Researcher: The target is an IPExxxVDY family protein from a Bacteroidales bacterium.

Target sequence: MAKKISLKLGYESPFTVFSVFTSEKEYRLAWLINQQLGIELKRIADYSHYFSESQSGYFPIYRHHYKQYRMQMFLLGNKGEEGPIVNSSPVPDFLILFWNRSGLFDLKQFQKDVKKIQQVQTLVELNQKTLAKHEDFFYGLEYFLTEQKVI

Starting minibinder: HMTKEEQEEKVKELLSLAELIAQIAIKQNKPLMELGNEQIARDKVILQAIQVLLKAVRNGEIEPKESIILLEKIIAALEGILARQKKAKQ

Predicted complex (target, then binder):
């Protein structure tokens, strides 16, 4: 009855998402983040993204579990041969996603730390309007991560 | 230029990067070998040699200055292996 209207008016992503702009390859960016933040992003199975029923692509994804906060951090490649997952202007090279972000987690310090990485040109939090435009992606990602048993 | 302490710190940085890439390459190599690609099979031998060399660096068996040179070559080889793996997935 009102489900579609509710989604348009009040979509709430379970993810807090940042776009990352860099010329680094995914494994080097993961390593740089690990060094700067003192965490351990580890490669998991590639994320299979469906652009349509007949068009998909594989994207590298890394995961770190913040046990203290019971939250997950992911580094996801955004650009692939079939096109980007999030097609904003400009198009991000990577996404950093937090699942189940704790209010106790210092998100501002996280941003300051990542911005200290010389190779990171820009880090920008995606607003709710942008997240709402990509709700199918976030549903698919949540399903994938659940099947990987990392959330 | 670099002091011995700076050399040792550089070794730690390069070793951590090389080990991260090696873990990815080793994990990805196994399922791709089932496809019968001869280059992927040759890369398994290269990965085994790289693991031995990384252990030698980690154990301090190679001088820091020489370790830096070796690790840079290892990283380049690992990046080549990752590129071949990406191509084989296509």
């Amino acid at each position: 009855m009102a489900k579609k209207i509710s989604l348009k008016l009040g979509y709430e992503s379970p993810f807090t998402v940042f776009s990352v702009f860099t010329s680094e390859k995914e494994y080097r960016l993961a390593w740089l983040i690990n060094q700067q933040l003192g965490i351990e992003l580890k490669r998991i199975a590639d994320y299979s993204h469906y652009f349509s029923e007949s068009q998909s692509g594989y994207f590298p994804i890394y995961r770190h579990h913040y046990k203290q906060y019971r939250m997950q951090m992911f580094l996801l490649g955004n650009k692939g041969e079939e096109g980007p997952i999030v097609n904003s202007s400009p198009v991000p090279d990577f996404l950093i996603l937090f699942w189940n972000r704790s209010g106790l987690f210092d998100l501002k310090q996280f941003q300051k730390d990542v911005k200290k990485i010389q190779q990171v040109q820009t880090l920008v939090e995606l607003n709710q309007k942008t997240l709402a435009k990509h709700e199918d992606f976030f549903y698919g990602l949540e399903y994938f991560l659940t099947e990987q048993k990392v959330i | 230029h670099m002091t011995k302490e700076e050399q040792e710190e550089k070794v730690k940085e390069l070793l951590s990067l090389a080990e991260l890439i090696a873990q990815i390459a080793i994990k990805q190599n196994k399922p791709l070998m089932e496809l019968g690609n001869e280059q992927i099979a040759r890369d398994k031998v290269i990965l085994q040699a790289i693991q031995v060399l990384l252990k030698a660096v980690r154990n301090g068996e190679i001088e820091p200055k020489e370790s830096i040179i070796l690790l840079e070559k290892i990283i380049a080889a690992l990046e080549g292996i990752l590129a071949r793996q990406k191509k084989a997935k296509q």

Modeller: All structures and binding outcomes here are computed predictions, with no measurements behind them.

Researcher: The first mutant has phenylalanine in place of Leu20, lysine in place of Glu79 and aspartate in place of Leu82. What do the original residues touch?

Modeller: Leu20 rests on target Trp31. The other two lie against target Tyr27, with Glu79 hydrogen-bonding to it and forming a salt bridge to target Arg28. This mutant is predicted to bind far worse. It has no reliable bound arrangement, so the cause is unclear, though lysine may repel Arg28.

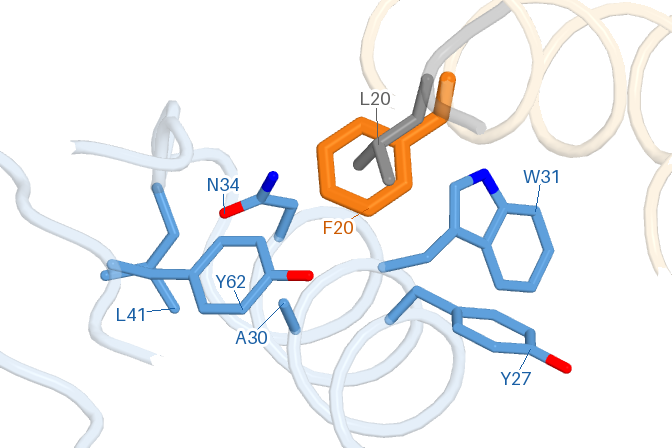
Phenylalanine (orange) in place of Leu20 (gray), with target residues including Tyr27, Trp31 and Tyr62 in blue. Throughout, dashed lines are the polar contacts of just the one model drawn; some don't hold up in repeat predictions, and the text doesn't count them.

Researcher: What about leucine in place of Glu13, arginine in place of Leu20 and asparagine in place of Gln28?

Modeller: Glu13 and Leu20 contact target Trp31, while Gln28 hydrogen-bonds to target Arg43. The predicted effect is strongly negative, and the binder's placement is uncertain. Partly burying arginine's charge could be costly.

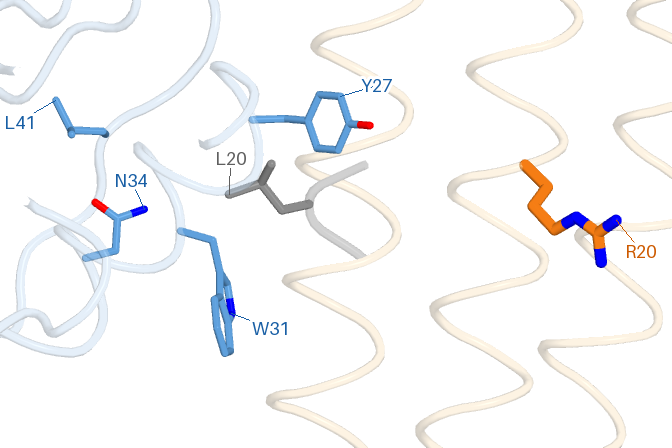
Arginine in place of Leu20, overlaid on the parent's pose near target Tyr27 and Trp31.

Researcher: And isoleucine in place of Leu17, with aspartate in place of Gln28?

Modeller: Leu17 leans on target Trp31, and Gln28 bonds to target Arg43. This is a much poorer predicted binder. Without a dependable model of the complex, neither swap can be singled out.

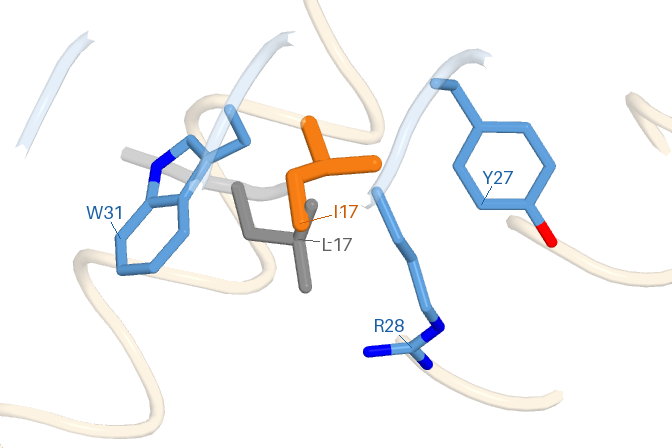
Isoleucine in place of Leu17, beside target Tyr27, Arg28 and Trp31.

Researcher: How about phenylalanine in place of Leu17, tyrosine in place of Leu20 and aspartate in place of Asn37?

Modeller: Both leucines meet target Trp31 from the binder's first helix, while Asn37, in a loop, has no lasting target contact. The mutant is expected to be a much stronger binder and becomes the parent sequence, on which later swaps build.

Phe17 spans target Tyr27, Arg28 and Trp31. Tyr20 covers target Ala30 and Trp31 and hydrogen-bonds to the backbone of target Leu41. Binder Ser16 gains packing against Trp31, Glu79 loses its salt bridge, and Asp37 stays uninvolved. The two rings probably fill this aromatic surface better than leucines, though their separate contributions are unknown.

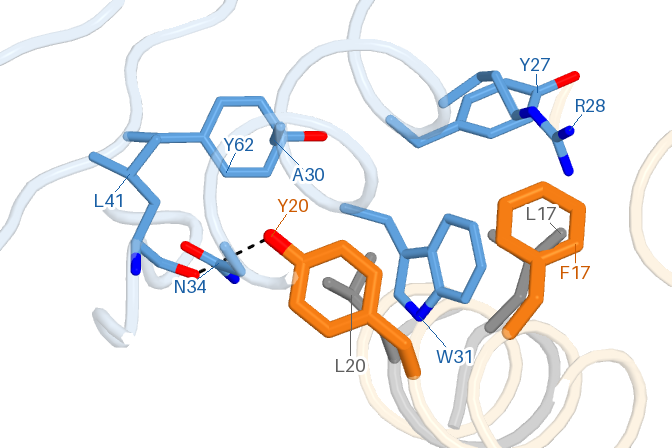
Phenylalanine in place of Leu17 and tyrosine in place of Leu20, with target Tyr27, Arg28, Trp31 and Leu41.

Researcher: From there, what does phenylalanine in place of Tyr20 do, with glutamine in place of Leu82?

Modeller: Tyr20 contacts target Ala30, Trp31 and Leu41, and Leu82, in the third helix, meets target Tyr27. The pair is predicted to weaken binding. Phe20 touches target Tyr27, Ala30, Trp31 and Tyr62 but lacks the hydroxyl for the backbone bond. Gln82 still meets Tyr27. Binder Gln28 and Glu79 also lose their hydrogen bonds, so the combined polar losses may be responsible.

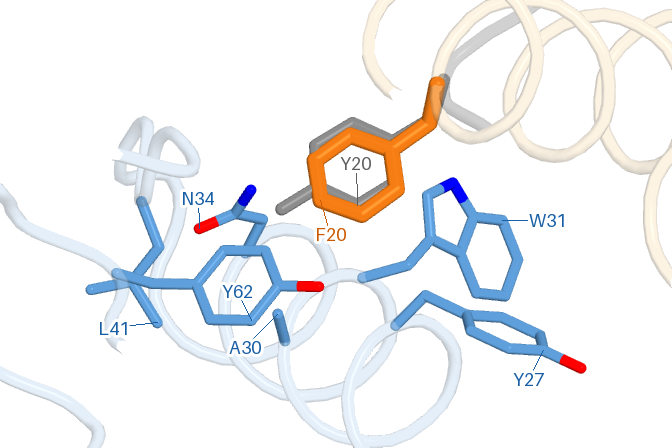
Phenylalanine in place of Tyr20, among target Tyr27, Trp31, Leu41 and Tyr62.

Researcher: What of leucine in place of Glu13, methionine in place of Tyr20 and asparagine in place of Gln90?

Modeller: Glu13 and Tyr20 lie on target Trp31, and the parent's terminal Gln90 hydrogen-bonds to target Glu81. This mutant is predicted to bind much worse. Met20 reaches target Ala30, Trp31 and Tyr62 without the backbone bond. Leu13 only grazes target Trp31 and Gln35, and Asn90 hardly reaches Glu81. These losses apparently outweigh a new hydrogen bond from binder Ser16 to Gln35.

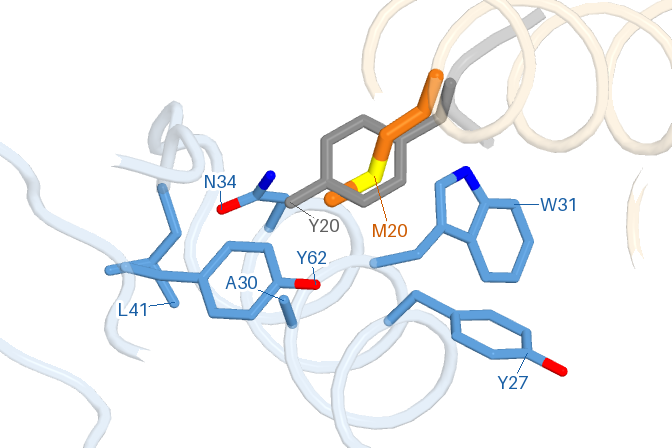
Methionine in place of Tyr20, near target Ala30, Trp31 and Tyr62.

Researcher: Suppose it has asparagine in place of Phe17, histidine in place of Leu82 and phenylalanine in place of Gln90?

Modeller: Phe17 and Leu82 share target Tyr27, and Gln90 bonds to target Glu81. A far weaker binder is expected, with no trustworthy placement. Making two hydrophobic contacts polar may undermine the packing.

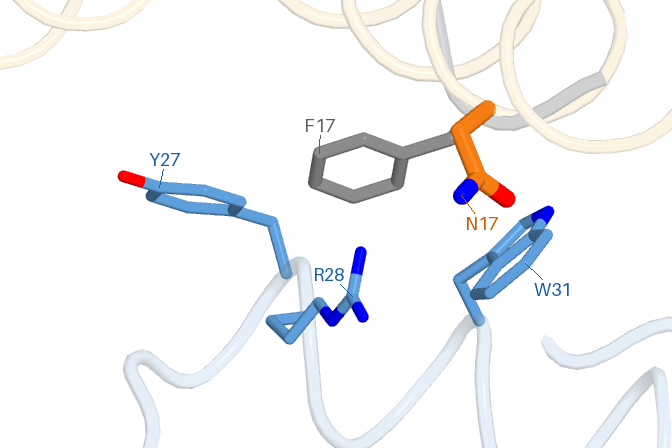
Asparagine in place of Phe17, superimposed on the parent's pose beside target Tyr27, Arg28 and Trp31.

Researcher: What about leucine in place of Gln28 and lysine in place of Leu82?

Modeller: Gln28 hydrogen-bonds to target Arg43, and Leu82 sits against target Tyr27. The predicted effect is large and negative. Leu28 now simply rests on Arg43. Lys82 keeps the Tyr27 contact and forms a salt bridge with target Glu26, but brings positive charge near Arg43. Binder Lys27 gains a bond to Arg43's backbone, while binder Lys89 moves away from Arg43 and onto target Asp46 and Tyr58. Despite these gains, a charge at position 82 may suit the site poorly.

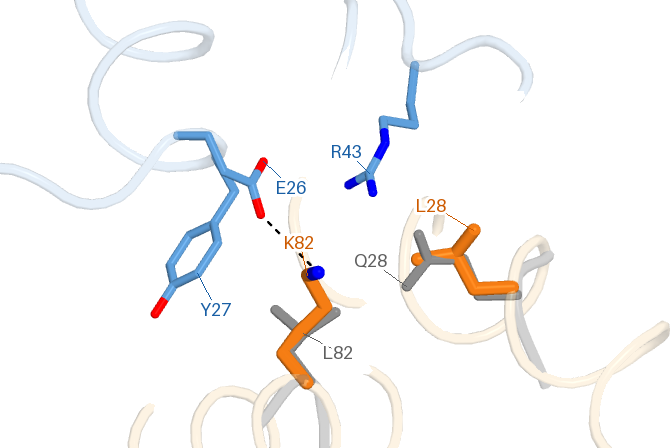
Lysine in place of Leu82 and leucine in place of Gln28, with target Glu26, Tyr27 and Arg43.

Researcher: And phenylalanine in place of Tyr20, leucine in place of Gln28 and glutamate in place of Lys89?

Modeller: Tyr20 and Gln28 bond to target Leu41 and Arg43, respectively. Lys89 forms a salt bridge with target Asp46 but lies near the positive Arg43. Predicted binding is about unchanged, and the parent sequence stays.

Phe20 again adds target Tyr27 and Tyr62 to its packing, Leu28 rests on Arg43, and binder Lys27 bonds to that arginine's backbone. Glu89 lies near the negative Asp46. Gains and losses may cancel. Since Leu28 is tolerated here, Lys82 looks the likelier problem in the previous mutant.

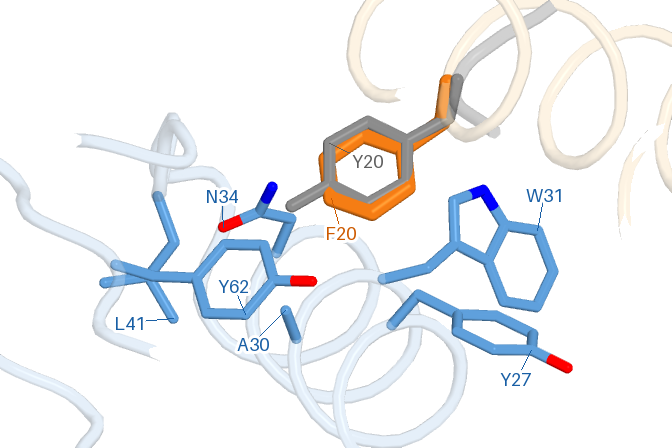
Phenylalanine in place of Tyr20, beside target Tyr27, Ala30, Trp31 and Tyr62.

Researcher: How does isoleucine in place of Phe17 fare, with phenylalanine in place of Leu82?

Modeller: Phe17 covers target Tyr27, Arg28 and Trp31, and Leu82 adjoins Tyr27. The swaps are predicted to weaken binding greatly. Phe82 retains its partner, but Ile17 reaches only Trp31, suggesting that the ring's breadth matters at position 17.

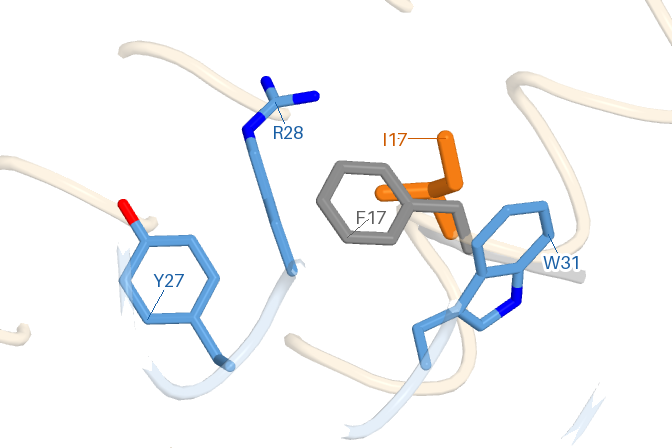
Isoleucine in place of Phe17, with target Tyr27, Arg28 and Trp31.

Researcher: What happens with glycine in place of Ser16 and lysine in place of Glu79?

Modeller: Each original residue both touches and hydrogen-bonds to a target aromatic: Ser16 to Trp31, Glu79 to Tyr27. This is a far poorer predicted binder, whose position cannot be settled. Glycine may loosen the helix, and lysine may be unwelcome near target Arg28.

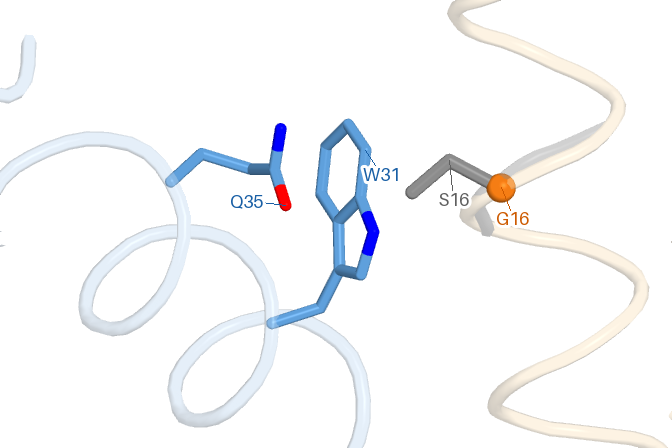
Glycine in place of Ser16, overlaid on the parent's pose near target Trp31 and Gln35.

Researcher: And leucine in place of Tyr20, with aspartate in place of Lys89?

Modeller: Tyr20 engages target Ala30, Trp31 and Leu41, and Lys89 pairs with target Asp46. The mutant is predicted to bind far worse. Leu20 keeps only Trp31, and Asp89 faces Asp46's like charge. Glutamate at 89 is tolerated in another combination, so the lost ring is the likelier cause.

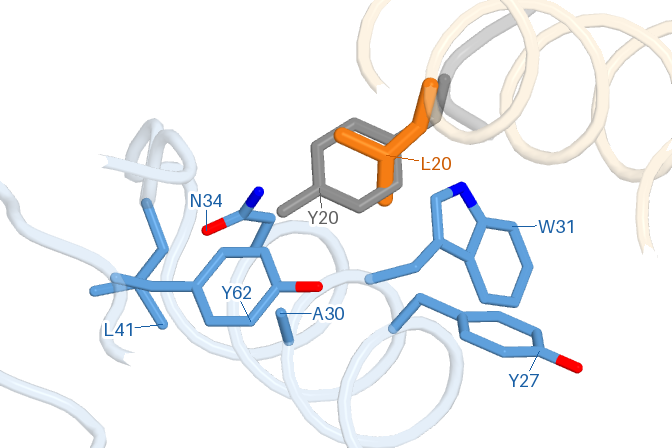
Leucine in place of Tyr20, near target Ala30, Trp31 and Leu41.

Researcher: What if leucine in place of Tyr20 comes with tyrosine in place of Ile21?

Modeller: Tyr20 has those same partners, and Ile21 lies against target Tyr27. The predicted effect is sharply negative, with no convincing complex. Beyond the lost ring at 20, a bulkier residue at 21 might crowd Tyr27.

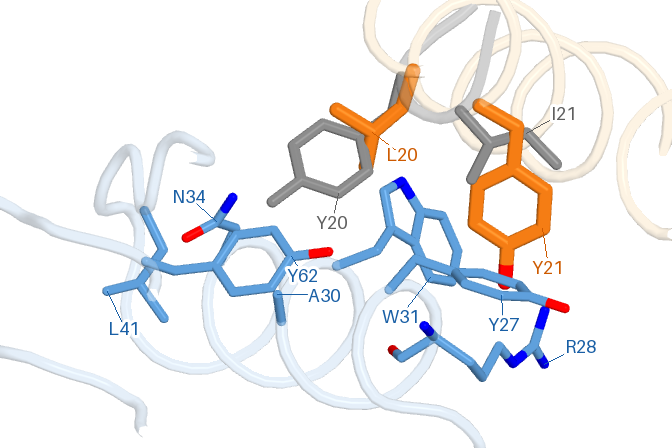
Leucine in place of Tyr20 and tyrosine in place of Ile21, set onto the parent's pose near target Tyr27 and Trp31.

Researcher: How about methionine in place of Phe17, leucine in place of Ile24 and leucine in place of Gln90?

Modeller: Phe17 spans target Tyr27, Arg28 and Trp31, Ile24 touches target Arg43 and Tyr62, and Gln90 bonds to target Glu81. This is expected to be a much weaker binder. Met17 keeps only Trp31, Leu24 only Arg43, and Leu90 just brushes Glu81. Binder Glu79 regains its salt bridge to Arg28, apparently too little to offset the thinner packing.

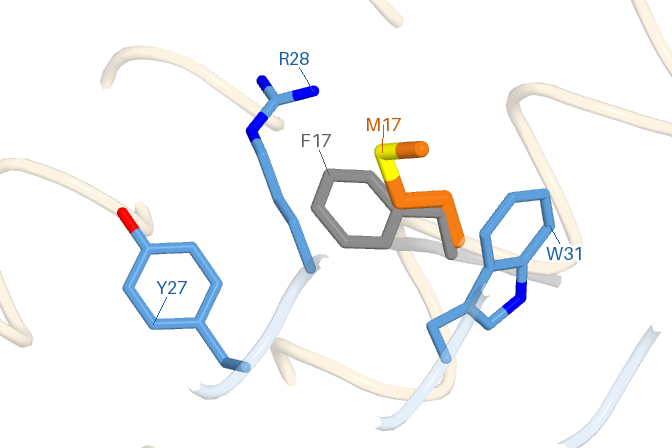
Methionine in place of Phe17, beside target Tyr27, Arg28 and Trp31.

Researcher: What of aspartate in place of Glu13, phenylalanine in place of Ile24 and arginine in place of Glu79?

Modeller: Glu13 meets target Trp31, Ile24 target Arg43 and Tyr62, and Glu79 target Tyr27. Together the swaps are predicted to weaken binding severely. No reliable contacts emerge, though crowding at 24 or charge reversal at 79 could contribute.

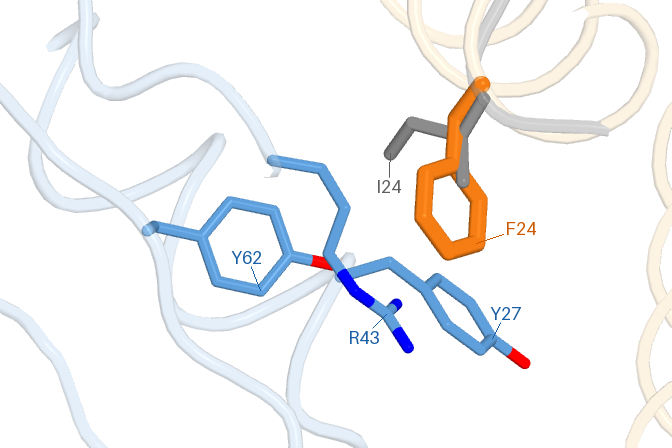
Phenylalanine in place of Ile24, superimposed on the parent's pose with target Tyr27, Arg43 and Tyr62.

Researcher: And glutamate in place of Lys30, with alanine in place of Lys55?

Modeller: These lysines, in the first and second helices, make no consistent target contact. The mutant is predicted to bind better and becomes the parent sequence. Neither new residue makes steady contact either, so the contacts do not explain the gain.

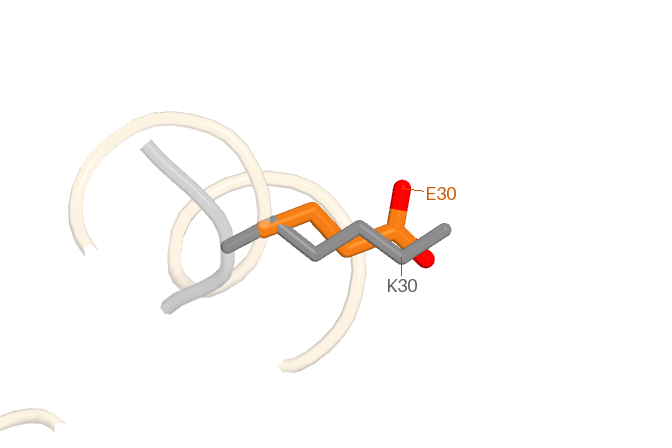
Glutamate in place of Lys30, with no target residue close enough to show.

Researcher: Which design comes out best overall?

Modeller: It carries Phe17, Tyr20, Glu30, Asp37 and Ala55. Its interface is confidently modelled, and it is predicted to bind far better than the start.

Final sequence: HMTKEEQEEKVKELLSFAEYIAQIAIKQNEPLMELGDEQIARDKVILQAIQVLLAAVRNGEIEPKESIILLEKIIAALEGILARQKKAKQ

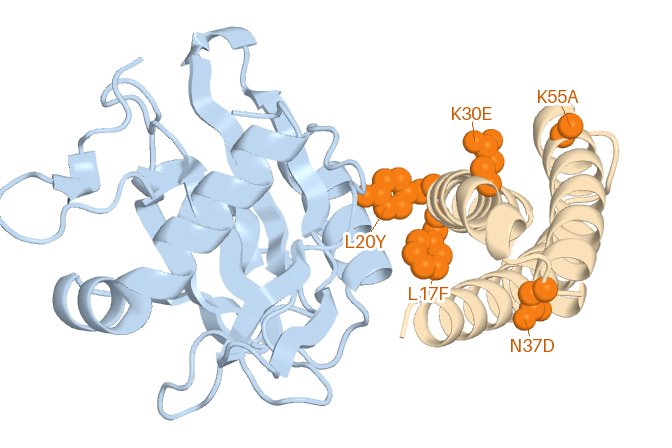
The whole final complex, with the target pale blue, the binder pale orange and side chains that differ from the start as orange spheres.

Researcher: What does this target want from a binder?

Modeller: The predictions favor broad aromatic packing around target Tyr27 and Trp31, supplied by binder Phe17 and Tyr20. Tyrosine also bonds to the backbone of target Leu41, although phenylalanine serves at 20 in one combination.

Around these rings, they favor keeping the binder's aliphatic Ile21 and Leu82 against target Tyr27, and Ile24 against target Arg43 and Tyr62. Binder Glu13 and Ser16 support the Trp31 contact, while Glu79 and Gln90 hydrogen-bond to target Tyr27 and Glu81. Binder positions 28 and 89 appear more adaptable.

They disfavor nonaromatic residues at 17 or 20, large rings at 21 or 24, positive charge at 79 and either charge at 82. Every mutant combines swaps, so each preference is an inference, with the best support for keeping rings at both 17 and 20.